Swapping side chains on a minibinder for a Hymenobacter DUF4276 family protein

Target sequence: MRVEFLLEEESAEAALKILVPKLLPPHYVARFRVFEGCTDLLHQLTDLLKGYRRRISQPGQQDLRIVVLLDADGIAARRLAQMEASAATAGLLSYAQASAGQVFYVLNALAVQELEAWFLGDRQAIQAAYARVHAHHFSGLPADPDTIPDAWETLLRVLQKADARAKKGKVRWAESIAPHLDIPANKSPSFQDFCQGLALL

Starting binder sequence: SEADEAARELLRMLFALAQGRFPPGISARRFKREYRRLLARSEGSRFENYLRRYGRLLAGYALEKIEEYERRRR

Predicted structure:
């Protein structure tokens, strides 16, 4: 089984390179493709999916699946509708449209409101990656990180409370925190939805 | 399952409305009634958590499209 991950930025690739081996069976082969942001990916998505549809139509090529992951950025409904329209136009059945037991070819997923919400969903993983971070540095933050509008800024503030020299580094954060994530315990509902979708590929 | 079929019907309706595909006689009131009916029947489906998370957001967006459509018909 080959899985093509279409990602809007390098930090998502950095996180998924660590997480996907833990979420997919060992005989699944993942490939990651990084775009220049959400607009770039969405502009190309319909044509990309049409190309994958043609490959899947070839004999012996049906063991291909596509995963699209975007940040919601406060417009989750619009982005879901755009991704689903692209899959429908390309003639590829999506996870959202599949009946129970029906084979689907596209998982359209969101990190809500952005990828760093997935890290904020596991405070112990952040503390394992950053030894100066303690429980009180999360004071005042909601338990559900998907309700945070500015997740990467919030993560930075947590890190700066523990170390004033901390700077923005989305790729470094992904590489440092993702190895420590306790996947079943993560409080991000968008992370759990993503993992459930992958389990059904 | 019957719950999975209700969930699938609901998601198809939500995405169709979001794309501007309006069935004959659609209104905000009819949509809200159908949304509640299908959501209730979808309990226990494999999409239950997905609909719990995104259902209201998708319904809000679909309702915006319906209200825009209704204004154009006046």
């Amino acid at each position: 089984m080959r899985v093509e991950f279409l990602l809007e930025e390098e930090s998502a690739e950095a996180a998924l390179k660590i997480l996907v081996p833990k979420l997919l069976p060992p005989h699944y082969v993942a490939r990651f493709r990084v775009f220049e942001g959400c607009t770039d990916l969405l502009h190309q998505l319909t044509d990309l999916l049409k190309g994958y549809r043609r490959r899947i139509s070839q004999p012996g090529q049906q063991d291909l699946r596509i995963v699209v992951l975007l940040d919601a950025d406060g417009i989750a409904a619009r982005r879901l509708a755009q991704m689903e329209a692209s899959a429908a136009t390309a003639g590829l059945l999506s996870y959202a449209q599949a009946s129970a037991g029906q084979v689907f070819y596209v998982l359209n997923a969101l990190a809500v409101q952005e990828l760093e919400a997935w890290f904020l969903g596991d405070r112990q993983a952040i503390q394992a990656a950053y030894a100066r971070v303690h429980a009180h540095h999360f004071s005042g933050l909601p338990a559900d990180p998907d309700t945070i509008p500015d997740a990467w800024e919030t993560l930075l503030r947590v890190l700066q409370k523990a170390d004033a020299r901390a700077k923005k580094g989305k790729v470094r954060w992904a590489e440092s925190i993702a190895p420590h994530l306790d996947i079943p315990a993560n409080k991000s509902p968008s992370f759990q939805d993503f993992c459930q979708g992958l389990a059904l590929l | 399952s019957e719950a999975d079929e209700a969930a699938r019907e609901l998601l198809r309706m939500l995405f169709a409305l979001a794309q501007g595909r309006f069935p004959p006689g659609i209104s905000a009131r009819r949509f809200k009634r159908e949304y509640r009916r299908l959501l209730a029947r979808s309990e226990g489906s494999r999409f239950e958590n997905y609909l719990r998370r995104y259902g209201r957001l998708l319904a809000g967006y679909a309702l915006e499209k319906i209200e825009e459509y209704e204004r154009r018909r006046r």

The site is a largely helical, alanine-rich surface of the target, including the stretches A76 to A85 and Y95 to A100 and the region around P189 and D193. The binder meets it with helix 1, helix 3 and a loop. All structures are computed, and so is every verdict on whether binding strengthens, weakens or holds. Each candidate is compared with the baseline, the best design so far. Swaps are always in the binder.

In helix 1, F15 rests on target L80, A81 and E84, and Q19 on target A85. What does F15Y+Q19N do?

Result: The pair is expected to reduce affinity sharply, and no reliable pose emerges. A hydroxyl may suit this mostly nonpolar patch poorly, or the shorter asparagine may fall short of A85.

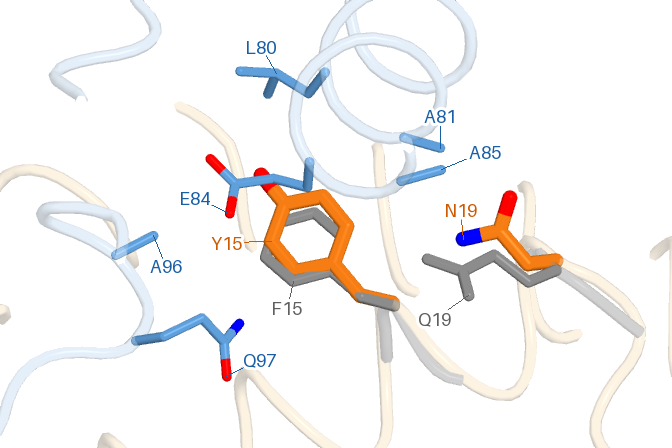
F15Y+Q19N overlaid on the baseline pose near target L80, A81, E84 and A85, with old side chains gray, new ones orange and target residues blue. The close-ups each come from a single predicted structure, whose polar contacts are dashed; the discussion ignores those that don't recur across predictions.

Binder D4 touches target A100, while loop residue R46 lies against target A98 and A100 and hydrogen-bonds to the A98 backbone. How does D4S+R46I fare?

Result: It is expected to reduce affinity. S4 makes no lasting contact, and I46 has only a backbone hydrogen bond to target Q196. Binder R8 trades its bond with target S99 for one to the A98 backbone. Weaker anchoring around A100 could come from either swap.

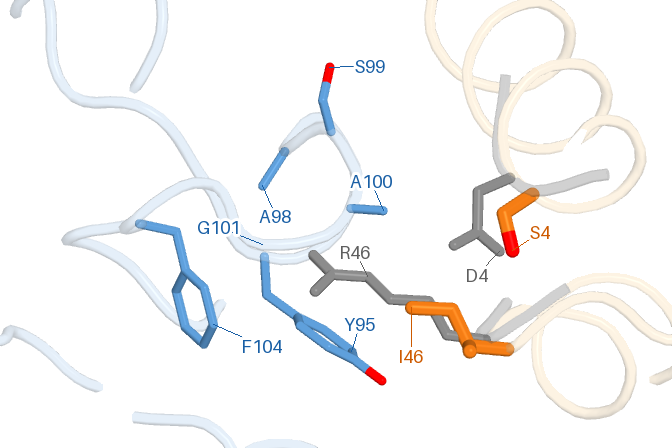
D4S+R46I beside target A98, S99 and A100.

R53, in helix 3, forms salt bridges with target D146 and D193 and leans on P189. What about R53W?

Result: A large reduction in affinity is expected, with the binder's placement uncertain. The salt bridges are no longer possible, and the rigid indole may be too bulky here.

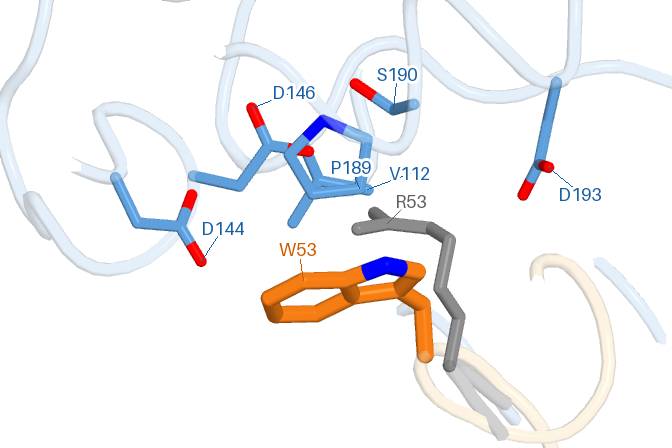
R53W among target D146, P189 and D193.

F15 covers target L80, A81 and E84, whereas N49 in helix 3 only grazes target D193 and Q196. What follows from F15M+N49E?

Result: Affinity is expected to fall steeply, and the complex cannot be modelled with confidence. Methionine lacks the flat ring, and glutamate could repel D193; either might be responsible.

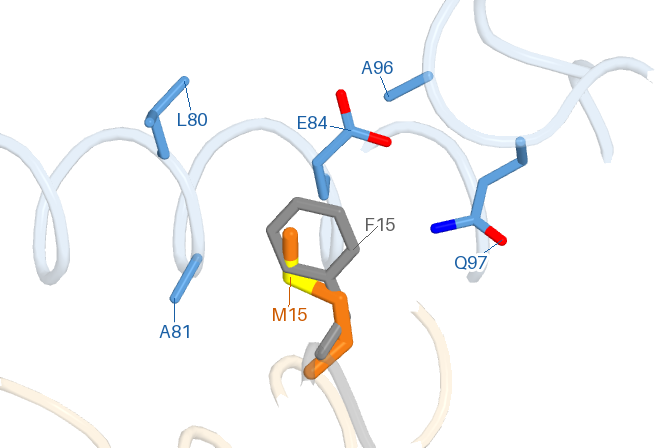
F15M near target L80, A81 and E84.

A18 in helix 1 just reaches target A81, and loop residue F47 sits on target Y95 and A96. How does A18L+F47Y compare?

Result: This candidate is expected to reduce affinity greatly and has no dependable binding geometry. Both swaps add bulk, so crowding is plausible.

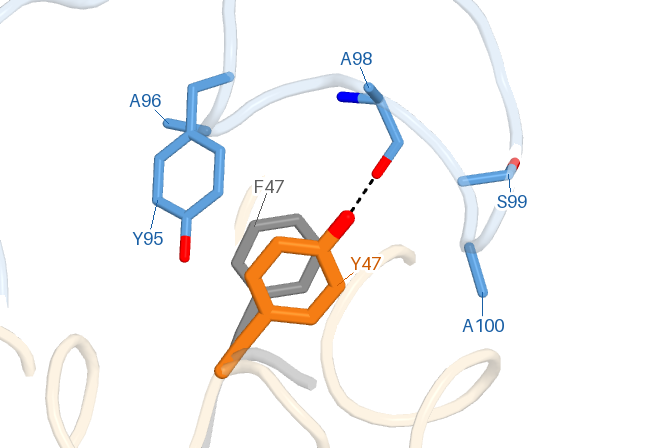
F47Y next to target Y95 and A96.

Binder D4 meets target A100, and L11 meets target A96. What is the effect of D4T+L11E?

Result: Much lower affinity is expected, with no clear docking position. A carboxylate against the methyl group of A96 may be costly, although threonine's share is unknown.

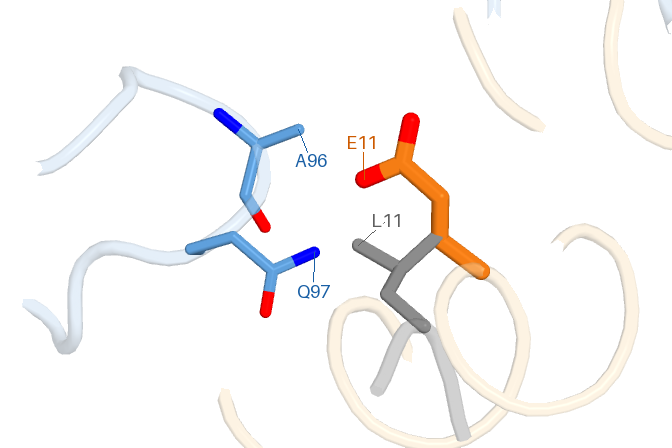
L11E facing target A96 and Q97.

F15 lies over target L80, A81 and E84, and Y61 of helix 3 over target A77 and R78. Where does F15R+Y61Q lead?

Result: The swaps are expected to reduce affinity severely, leaving the pose unresolved. Arginine could in principle pair with E84, but losing two aromatic faces probably costs more.

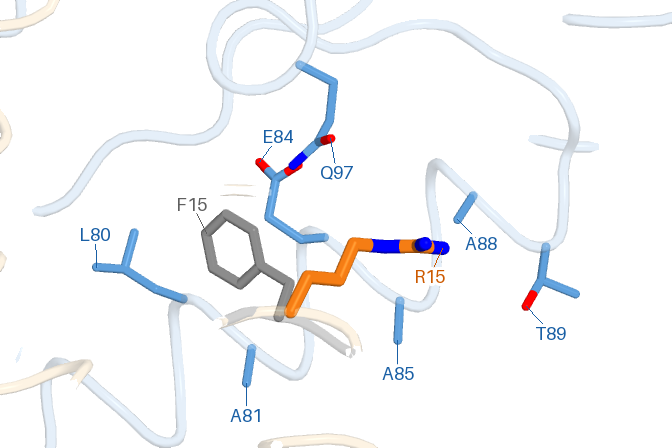
F15R overlaid on the baseline pose by target L80, A81 and E84.

With D4 against target A100 and F47 against target Y95 and A96, what does D4E+F47H bring?

Result: It is expected to enhance affinity greatly, and both swaps enter the baseline. E4 keeps the A100 contact. H47 stays against Y95 and adds a hydrogen bond to its backbone. A compact polar ring may suit that exposed backbone, but the two contributions cannot be separated.

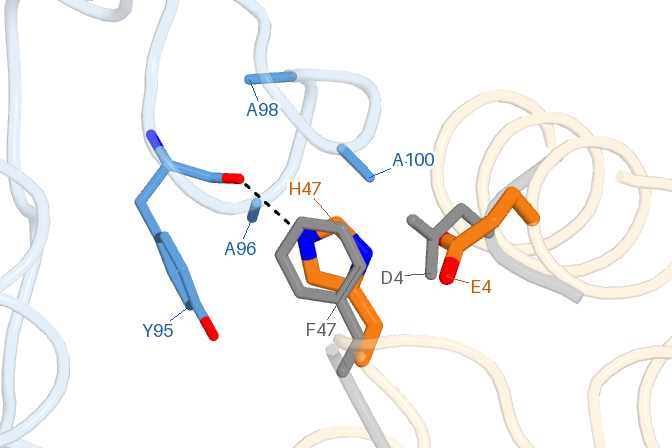
D4E+F47H with target Y95, A96 and A100.

In this baseline, R8 of helix 1 only brushes target Q97 and S99. What happens with R8N?

Result: Enhanced affinity is expected, so N8 is carried forward. It settles against S99. A short amide probably fits this polar loop at less cost than a long, flexible arginine.

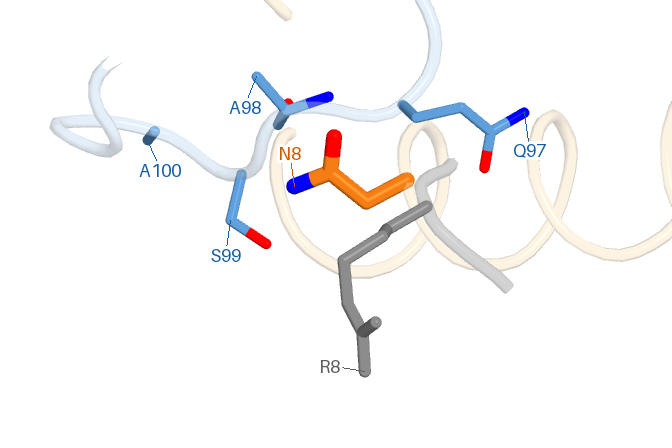
R8N alongside target Q97 and S99.

H47 touches target Y95 and bonds to its backbone, while R53 contacts target P189 and pairs with D193. How does H47Y+R53F turn out?

Result: Affinity is expected to drop substantially. Y47 bonds to the backbones of target Y95 and A98, and F53 spreads over target V112, D146, P189 and S190. However, the salt bridge goes, as does the bond from binder R46 to the target S99 backbone. The larger rings may shift the fit; extra contacts alone do not ensure a gain.

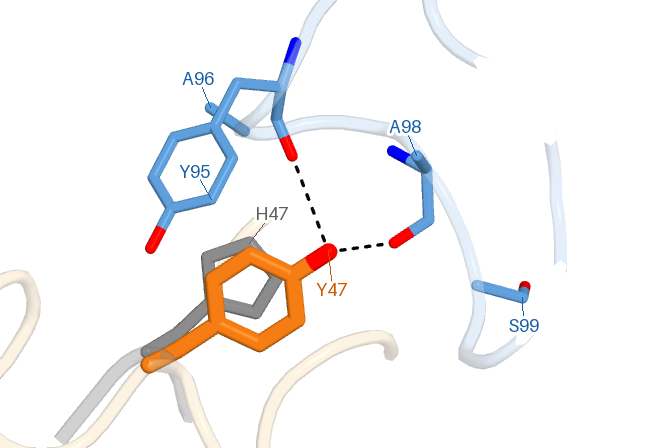
H47Y near target Y95 and A98.

E4 touches target A100, and Y54 in helix 3 spans target A76, L80, L110 and V112. What comes of E4L+Y54I?

Result: A marked reduction in affinity is expected. L4 reaches target S99 and A100, but I54 retains only L80, and binder N8, F15 and R46 each lose a contact. Isoleucine seems too short for this hydrophobic patch, though L4 may also contribute.

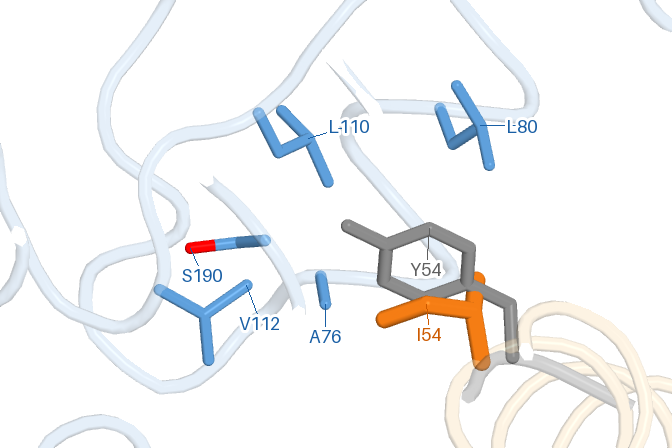
Y54I with target A76, L80, L110 and V112.

L11 now skims target A96 and Q97, and A18 skims target A81. What does L11F+A18E change?

Result: It is expected to reduce affinity heavily, and no convincing pose is found. Light contact need not mean spare room, and either larger side chain might obstruct helix 1.

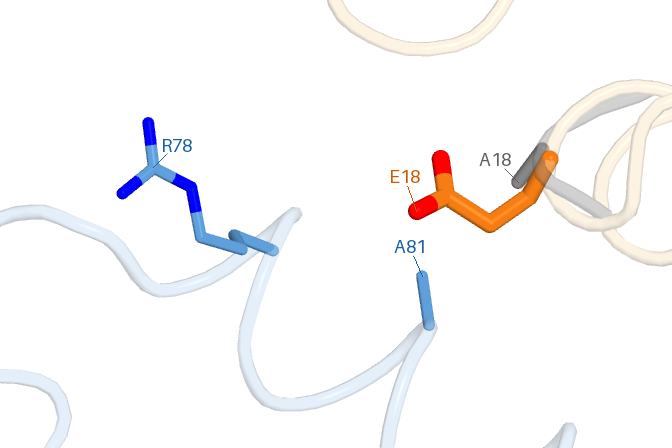
A18E overlaid on the baseline pose near target R78 and A81.

L57 in helix 3 makes only glancing contact with target A76 and A77. How does L57F do?

Result: This swap alone is expected to reduce affinity by a wide margin. F57 hardly meets A77, while binder N8 and F15 pick up contacts with target Q97. The contacts do not explain so large a loss.

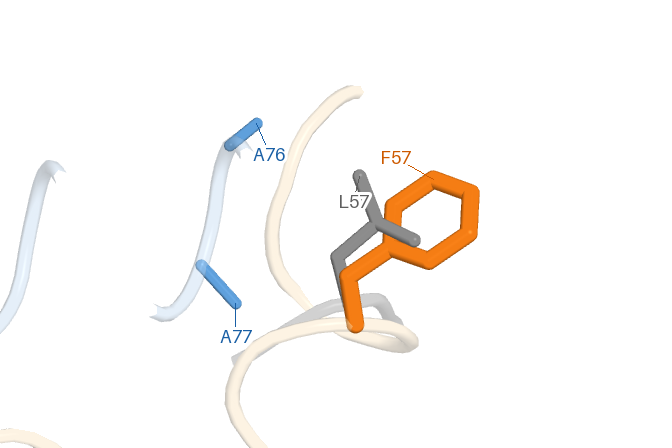
L57F beside target A76 and A77.

Binder Y61 lies across target A77, R78 and A81. What is the outcome of Y61W?

Result: Expected affinity is greatly reduced. W61 keeps only R78, and binder R46 loses its bond to the target S99 backbone, despite new contacts from binder R12, F15 and Y50. The wider ring apparently sits less well over the two alanines.

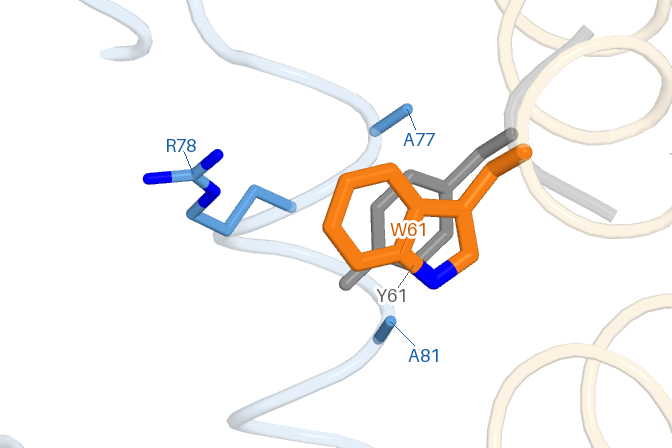
Y61W against target A77, R78 and A81.

R53 touches target P189 and forms a salt bridge with D193, while L57 lightly meets target A76 and A77. What about R53I+L57E?

Result: Together they are expected to enhance affinity, and both join the baseline. I53 rests on P189 and D193, so this design manages without the salt bridge. E57 lies against A76 and A77 and hydrogen-bonds to their backbone. Its carboxylate plausibly caps free amide groups at the start of that target helix, though neither swap is tested alone.

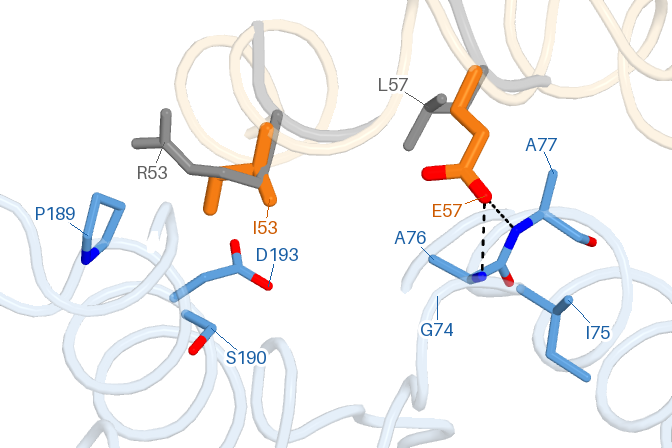
R53I+L57E with target A76, A77, P189 and D193.

E57 bonds to the backbone of target A76 and A77, and its neighbor L58 contacts target A77 and L80. How does E57K+L58T perform?

Result: A steep reduction in affinity is expected, and the binder has no well-defined placement. Lysine cannot accept hydrogen bonds from backbone amides, and threonine offers less nonpolar surface; either could matter.

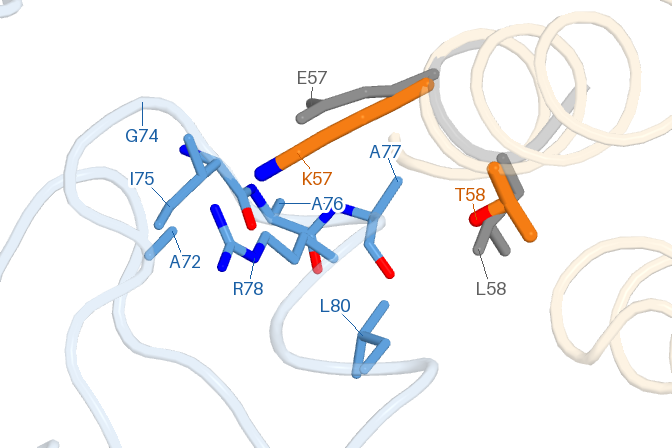
E57K+L58T overlaid on the baseline pose near target A76, A77 and L80.

R46 uses its backbone to bond with target Y95 and Q196, also bonds to the backbones of target A98 and S99, and touches A100. What does R46Q do?

Result: Affinity is expected to stay about the same, and the baseline keeps R46. Q46 preserves all these contacts except the S99 bond, while binder H47 gains contact with target A96. Hydrogen bonding and reach seem to matter more here than charge.

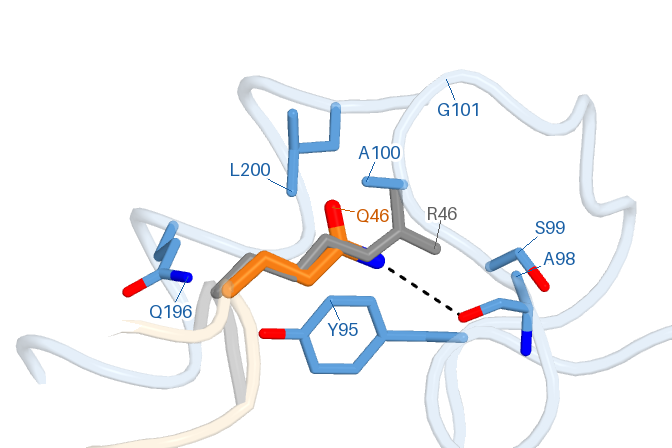
R46Q among target Y95, A98, S99, A100 and Q196.

The best design overall carries D4E+R8N+F47H+R53I+L57E. It has a confidently modelled interface and is expected to enhance affinity greatly over the start.

Final binder sequence: SEAEEAANELLRMLFALAQGRFPPGISARRFKREYRRLLARSEGSRHENYLRIYGRELAGYALEKIEEYERRRR

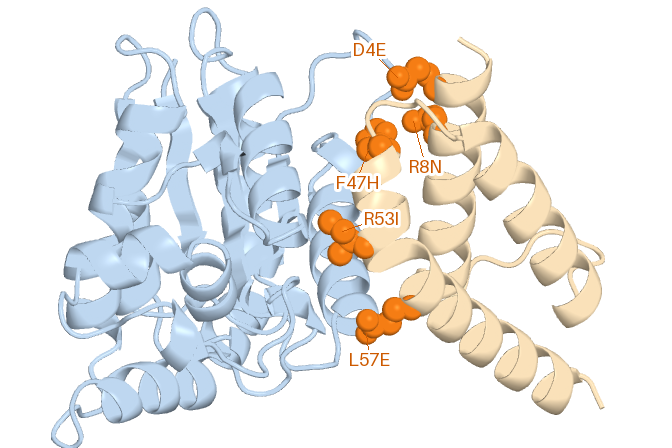
The whole final complex, with the target pale blue, the binder pale orange and side chains that differ from the start as orange spheres.

What does this target want from a binder? The predictions favor a nonpolar center, with binder F15, Y54 and L58 around target L80, Y61 over target A77 and R78, and L11 on target A96. Around it they favor polar groups that meet the target's backbone and loops: a short amide at binder position 8, a long hydrogen-bond donor at 46, histidine at 47 and glutamate at 57. The best design also has glutamate at 4 and isoleucine at 53. Support for the new residues at 4, 47, 53 and 57 comes only from paired swaps.

The predictions disfavor tryptophan at binder positions 53 and 61 and phenylalanine at 57. With less certainty, since other swaps accompany them, they also argue against replacing L11, F15 or Y54, enlarging A18, placing tyrosine at 47 or reversing the charge at 57.